The starting design is a 125-residue nanobody that sits mainly against the strands of its target, a haemolysin activator HlyB C-terminal domain-containing protein. Every structure and binding outcome described here is computed, not measured.

Target: MVHRDALSKTSLSVGLAHLRTNNYIDGSRLDVSSHRLSELQWGINHGRRVGSAFVNVDLGMQSGIGLLDAQAEDERDRFGNRQANARYRKYTATVSYLQPFTLWGESFSFTSLATGQRSEDMLFSPQRMSLGGSSSVRGFKDQQLNGDSGGYWRNDLRWSRPVLVDWLRPAFGEYGVSLGYDQGVIRNDRYNGTTHGRVSSNSVELFARGKHVSTSVTFAHSLERPAVMSEREAPIYFRMDFYL

Starting design: EVQLVESGGGLVQPGGSLTLSCAASGFTIGDFTTAWYRQAPGKKRELVAGISRYGRTKYMDSVKGRFTISRDNAKNSVYLQMNSLRAEDTAVYYCATPFTPNDDHVFNEKFMALWGQGTLVTVSS

Predicted starting complex, target first:
Amino acid sequence: MVHRDALSKTSLSVGLAHLRTNNYIDGSRLDVSSHRLSELQWGINHGRRVGSAFVNVDLGMQSGIGLLDAQAEDERDRFGNRQANARYRKYTATVSYLQPFTLWGESFSFTSLATGQRSEDMLFSPQRMSLGGSSSVRGFKDQQLNGDSGGYWRNDLRWSRPVLVDWLRPAFGEYGVSLGYDQGVIRNDRYNGTTHGRVSSNSVELFARGKHVSTSVTFAHSLERPAVMSEREAPIYFRMDFYL
Amino acid sequence: EVQLVESGGGLVQPGGSLTLSCAASGFTIGDFTTAWYRQAPGKKRELVAGISRYGRTKYMDSVKGRFTISRDNAKNSVYLQMNSLRAEDTAVYYCATPFTPNDDHVFNEKFMALWGQGTLVTVSS
Repeated sequence: MVHRDALSKTSLSVGLAHLRTNNYIDGSRLDVSSHRLSELQWGINHGRRVGSAFVNVDLGMQSGIGLLDAQAEDERDRFGNRQANARYRKYTATVSYLQPFTLWGESFSFTSLATGQRSEDMLFSPQRMSLGGSSSVRGFKDQQLNGDSGGYWRNDLRWSRPVLVDWLRPAFGEYGVSLGYDQGVIRNDRYNGTTHGRVSSNSVELFARGKHVSTSVTFAHSLERPAVMSEREAPIYFRMDFYL
Repeated sequence: EVQLVESGGGLVQPGGSLTLSCAASGFTIGDFTTAWYRQAPGKKRELVAGISRYGRTKYMDSVKGRFTISRDNAKNSVYLQMNSLRAEDTAVYYCATPFTPNDDHVFNEKFMALWGQGTLVTVSS
């Protein structure tokens, strides 16, 4: 269902998904790390203009159910310990913000994204929150913090300038700098008292984008980290893409 | 003002071709991933194709080899070239852009922040 007016759009969705994850050793399926899940999904999405800015909110709920050949397990193993099971509930929320603006005659944009999930159930790996990497908290590349509940918040301030020389424009298009700040938190410690914690990072990205080539280098630096992430990191992300 | 506007939809015979366009205003489309989604009547909206900030592309299996996504930064636009159209391709096509600074997870619908109005593609004899 979709509702739209001059400044906003609201969507309602429901769906069913079936996920199979198989791991193999020497061509044989490894059952202990392989999963079969069926998931009923609900969602509400609202996007709205606010002046020159745009805001989006996405709220969701995902329920694991025992349909479509999904694995079904008790919440506890034969020793009474909590374990992941195919019947679970997970809530998600995502807020996105874009503010373009001009300052001193230069083009800027600010983007902010916050996303999180909450579950009182012990989740299989495909359903857990993972912090670390270029997609969440950029200052951590080789270390990750995982859990059933948590979220991250990414912020970018971007400056860009078009190439104004006509004969160079097809080759270079535009160039610029982006400053980033990320935070992440994992709050699920019911099963492992050392898995909760807070991480943060900052970063600087230099980019150029033309008709036939785009390049980007990002220098990130870890800031806050919990004890389980024993090493500070300063990852470098490099990307170069060619087009015809 | 920040928006995406789709165009290029219409009626086409099976086996025909259409080119959809997604024009951005109020921001630079090349700074973000852009994805095309479609929704047939009574069905869930599904990802058709996406193009990352760096030009990497992704396609759903049923359209690989038939559809091509591309971006023209000078026109601040993304295109979906649809060839060998089938009746099952009949849907309203939407372009969408998440406001995240990188590409690794941005084809997930929950991260899509800005959506266009949609353009109807009908494949019928």

Numbering is sequential along each chain, and residues are the binder's unless called the target's. In CDR3, F99 rests on target F54, L98 and T111, and F111 on target T94, L113 and T115. CDR1 adds F27 and F32 nearby, while its D31 pairs with target R158 and R209. In CDR2, R53 and Y54 engage target E205. This design is the first baseline, the best so far, from which each variant is made.

Will the target be bound less tightly after Y54R and F99L? Yes, far less tightly, the prediction says. In the baseline, Y54 hydrogen-bonds to target E205 and S216 and lies against target R239. Arginine may repel R239, and leucine may cover the hydrophobic patch under F99 less fully. The variant has no reliable pose, so neither explanation can be confirmed.

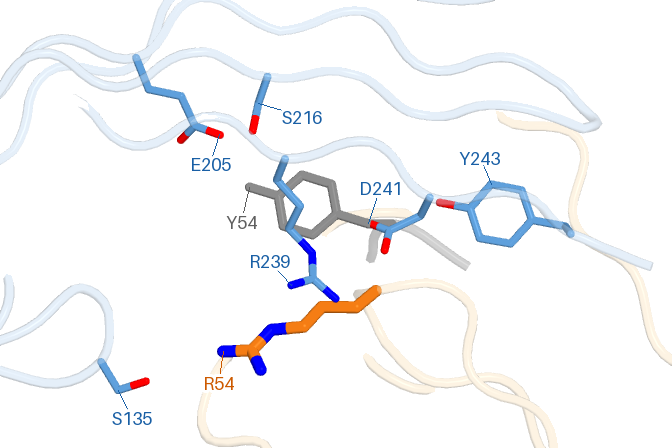
Y54R is shown with target E205, S216 and R239, the old side chain gray, the new one orange and target residues blue. The close-ups each come from a single predicted structure, whose polar contacts are dashed; the text follows the consensus of the predictions, so the two can differ.

How do H105N, K110A and A113H affect recognition of the target? Predicted recognition suffers greatly. Before these CDR3 replacements, H105 hydrogen-bonds to target S135, K110 grazes target D58, and A113 fits against target N56 with a backbone hydrogen bond. A bulky histidine might crowd that fit, but the new placement is uncertain and any of the replacements could matter.

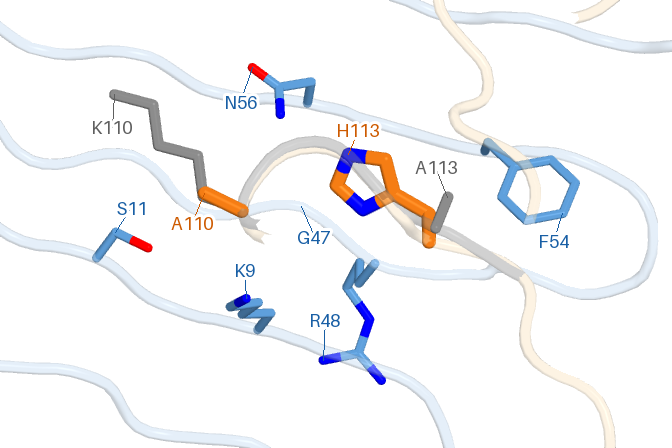
A113H and K110A appear near target F54 and N56, with the old binder laid onto the new pose.

What happens to binding in the Y54R, P101R variant? It is predicted to fall sharply. Y54 normally lies on target R239, and P101 of CDR3 on target R154 and D156. Both replacements bring positive charge to sites beside target arginines, so repulsion is plausible, though there is no dependable pose to inspect.

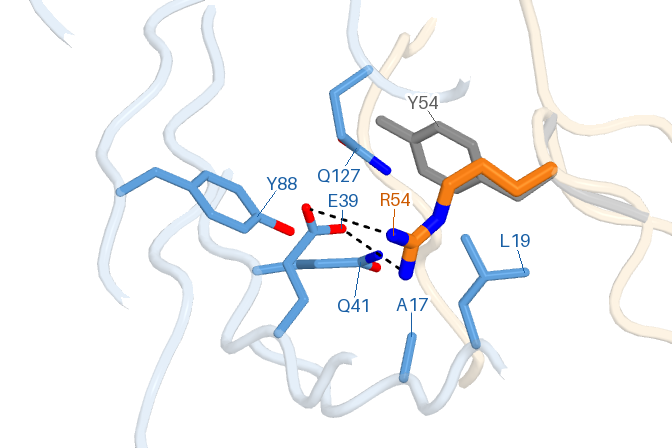
Y54R appears near target L19, E39 and Y88, with the old binder laid onto the new pose.

Would F32Y, F99M and A113V make binding worse or better? Much worse, as modelled. F32 and F99 both touch target T111 in the baseline, and A113 adjoins target N56. An added hydroxyl, a lost ring and a branched side chain could each disturb this close fit. The new contacts cannot be assigned with confidence.

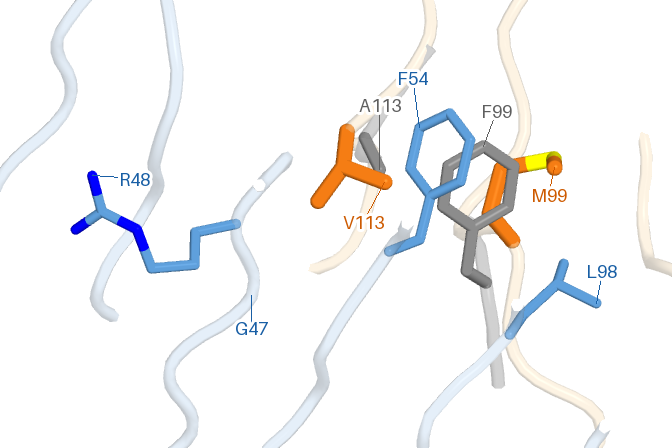
F99M and A113V appear near target F54 and L98, with the old binder laid onto the new pose.

Were the binder to carry Y54R and H105I, how would it fare? Likely far worse than the baseline. Arginine removes the ring resting on target S216 and R239, and isoleucine's side chain cannot hydrogen-bond to target S135. No trustworthy pose emerges. Y54R has now featured in three poor variants, which casts suspicion on it without isolating its effect.

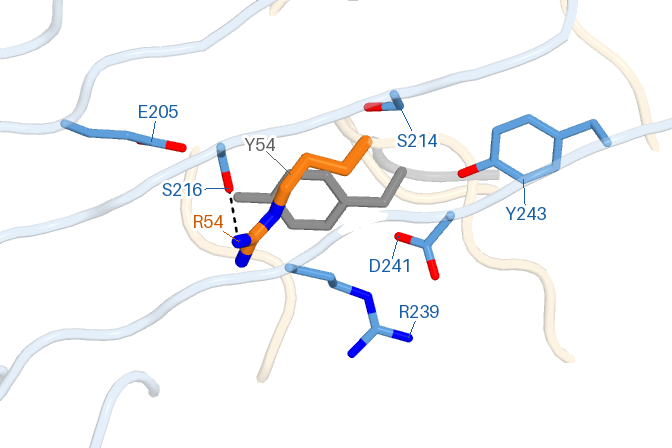
Y54R is shown with target E205, S216, R239 and Y243.

Can T100V and P101D be introduced without losing binding? Yes, binding is predicted to improve. In CDR3, V100 keeps threonine's contact with target L113 and also reaches target R154. D101 trades proline's packing for a backbone hydrogen bond to that arginine. Valine plausibly suits the leucine, and aspartate the nearby positive charge, although no salt bridge appears. Elsewhere, D104 engages target S135 more closely, while D31 loses its salt bridge to target R158 and Y54 its hydrogen bond to target S216. Both replacements enter the baseline.

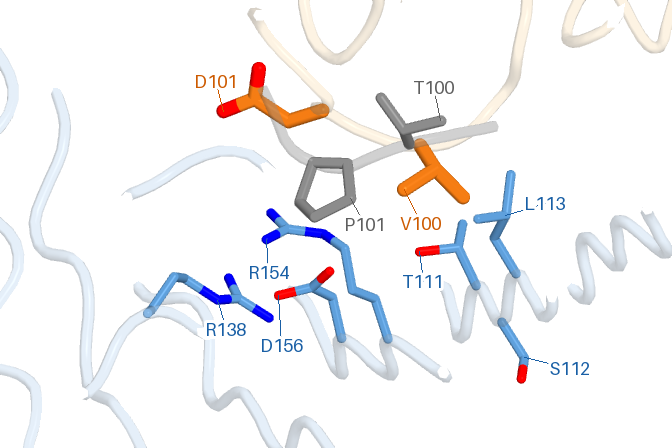
P101D and T100V are shown with target L113, R154 and D156.

Does the grip on the target loosen after F27N, D101N and D104G? Yes, the predicted grip is far weaker. N27 gives up phenylalanine's contact with target L98, and G104 loses aspartate's hydrogen bonding to target S135. N101 keeps the backbone bond to target R154 and adds a hydrogen bond to target E205. The losses in CDR1 and CDR3 apparently outweigh this and other gains.

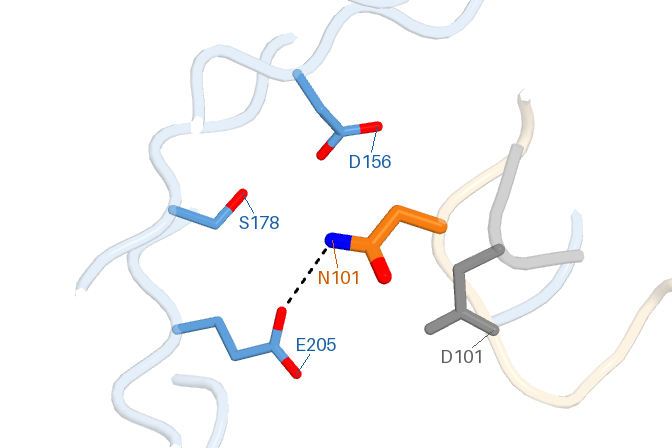
D101N is shown with target D156, S178 and E205.

What do D31S, N102G and F111Y do to recognition? It is expected to suffer badly. Serine cannot keep D31's salt bridge to target R209, and glycine removes a side chain at a position touching target S135 and Y152. Tyrosine adds a hydroxyl where F111 meets target L113. Without a credible new pose, their separate costs remain unclear.

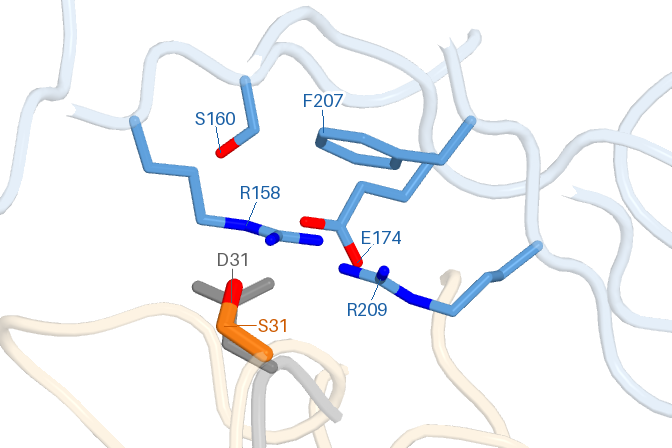
D31S is shown with target R158, S160 and R209.

Where does binding go with T33S, P98A and D103P? It goes up in the prediction. Positions 33 in CDR1 and 98 in CDR3 make no lasting target contact before or after. D103 only skims the target, whereas P103 settles against target S135. D31 also gains a hydrogen bond to target S160, and F99 reaches target S96. A change in loop shape may be responsible, and all three replacements are carried forward.

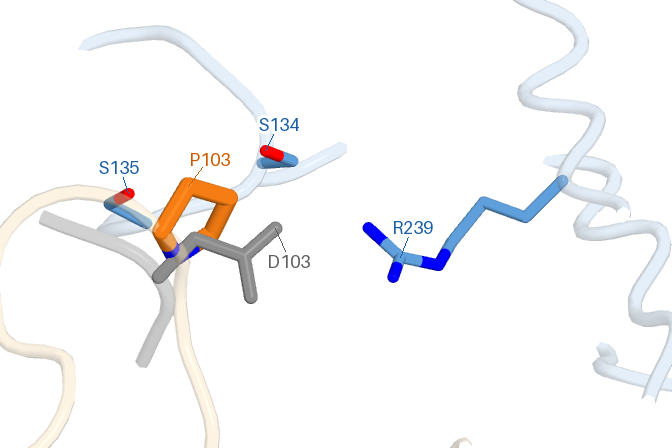
D103P is shown with target S134, S135 and R239.

Would N102D and P103D leave this a worse binder or a better one? Neither, as predicted binding is about the same. D102 touches and hydrogen-bonds to target S135, much as asparagine does. D103 exchanges proline's contact with that serine for a salt bridge to target R239. The trade may roughly balance, and the baseline stays unchanged.

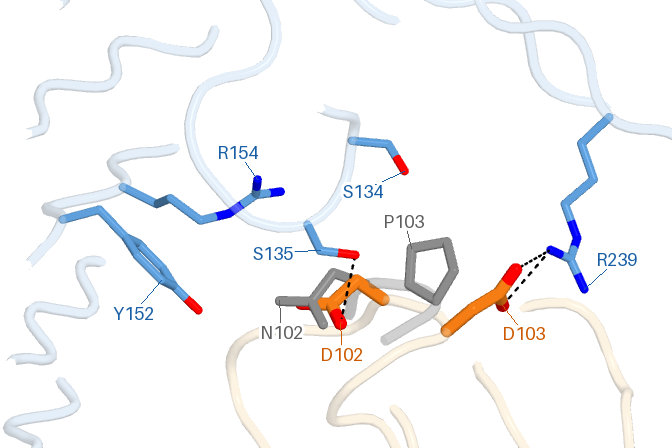
N102D and P103D are shown with target S135, Y152 and R239.

How would a variant carrying D31E and R53K compare with the baseline? It is predicted to fare worse. E31 still leans on target R158 and finds target S109, but loses the salt bridge to target R209 and the hydrogen bond to target S160. K53 loses arginine's salt bridge to target E205. Both replacements preserve charge, which suggests that reach and shape matter here too.

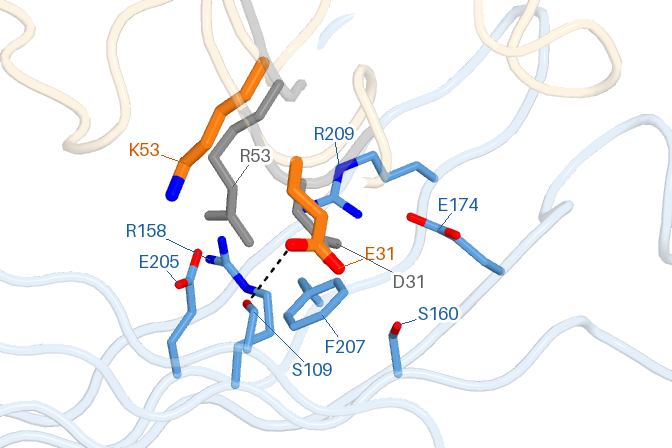
D31E and R53K are shown with target S109, R158, E205 and R209.

Is it safe for binding to make N102S, F111G and L114V? No, a large drop is expected. Glycine removes the ring covering target T94, L113 and T115. The other replacements shorten the side chains meeting target S135 and F54. Lost packing is a reasonable explanation, though the variant cannot be placed reliably.

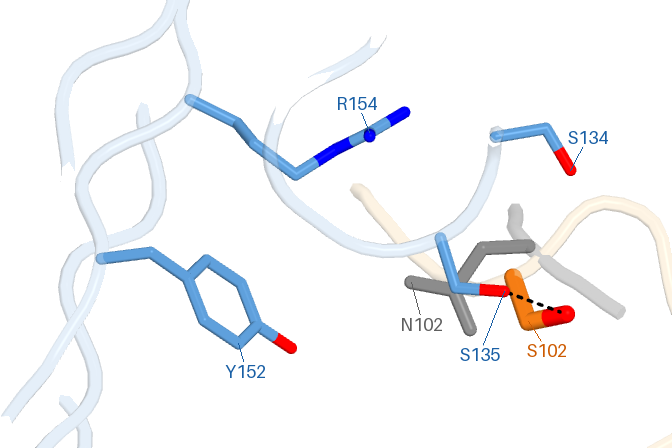
N102S is shown with target S134, S135 and Y152.

Will the target be held less tightly after H105G and F107Y? No, more tightly, according to the prediction. H105 by now only brushes target S135, and neither F107 nor either new CDR3 residue makes steady contact. Elsewhere, P103 gains packing and a backbone hydrogen bond with target R239, and K110 settles on target D58, while D31 and D104 lose some hydrogen bonding. Direct contacts do not explain the gain, but glycine may let the loop rearrange. Both replacements join the baseline.

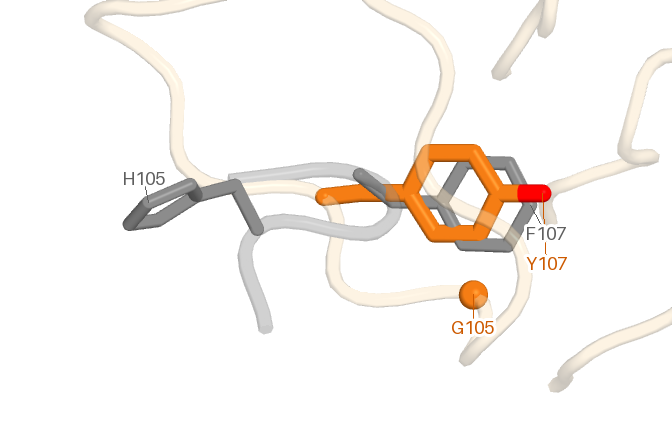
H105G and F107Y are shown with the old binder laid onto the new pose and no target residue close enough to draw.

How well is the target recognised after Y54S, F99R and L114F? Far less well, as computed. Serine removes the ring against target R239, arginine puts a charge where F99 meets target F54 and L98, and phenylalanine enlarges position 114 beside target F54. Each could spoil the fit, but the resulting pose is too uncertain to say which does.

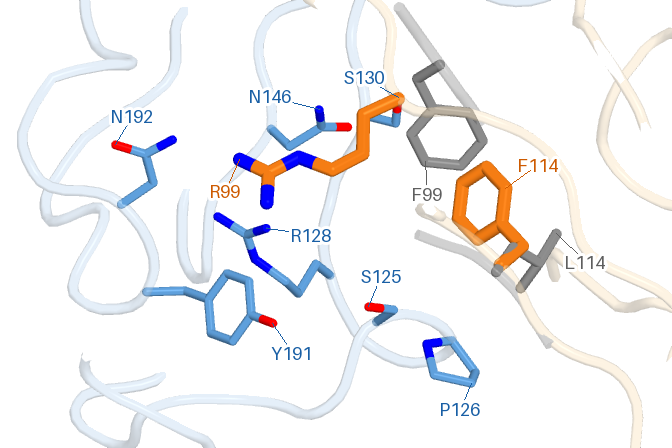
F99R and L114F appear near target P126, R128 and Y191, with the old binder laid onto the new pose.

What becomes of binding in the F32Y, F99N variant? Predicted binding falls steeply. Both baseline phenylalanines rest on target L98 and T111, with F99 also spanning target F54, S96 and Y97. More polar side chains probably suit this patch poorly, although no firm pose is available to show it.

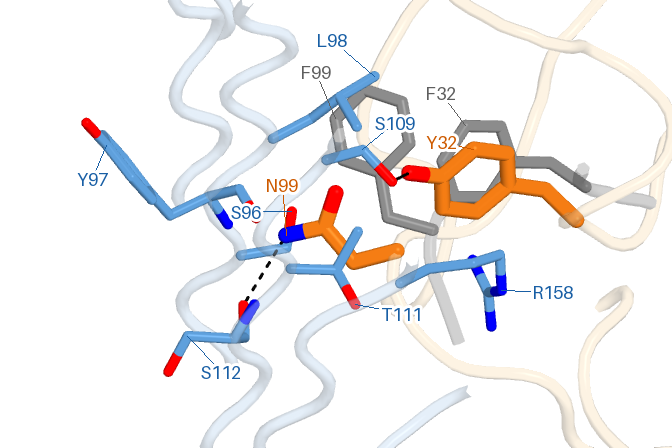
F99N and F32Y are shown with target S96, L98 and T111.

The best design overall carries T33S, P98A, T100V, P101D, D103P, H105G and F107Y. It is predicted to be far better than the start, and its interface is modelled with confidence.

Final design: EVQLVESGGGLVQPGGSLTLSCAASGFTIGDFSTAWYRQAPGKKRELVAGISRYGRTKYMDSVKGRFTISRDNAKNSVYLQMNSLRAEDTAVYYCATAFVDNPDGVYNEKFMALWGQGTLVTVSS

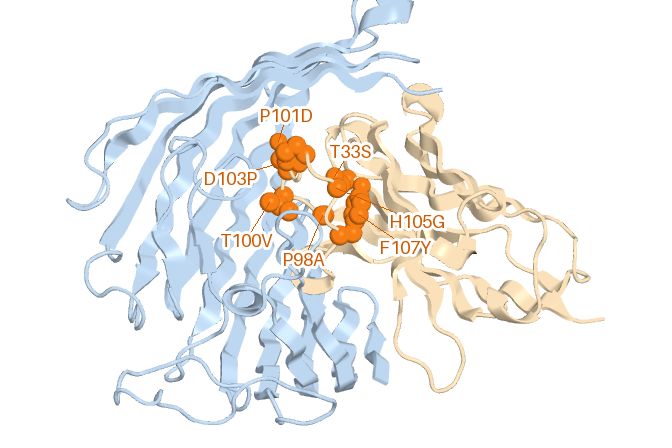
The final complex has the target in pale blue, the binder in pale orange and the side chains that differ from the start as orange spheres.

For this target, the predictions favor phenylalanines at 27, 32 and 99 around target L98, with F111 and a small hydrophobic V100 on target L113. L114 covers target F54, and a compact A113 fits against target N56. On the polar side, they favor aspartate at 31 for target R209, arginine at 53 for target E205, and tyrosine at 54 to bond with that glutamate while resting on target R239.

The predicted gains come from variants that keep the aromatic contacts and mostly adjust CDR3, including positions that hardly meet the target. The predictions argue against shrinking the contacting rings or making them more polar, adding arginine beside target arginines, and assuming that equal charge preserves a salt bridge. Because every variant combines replacements, each preference at a single position remains an inference.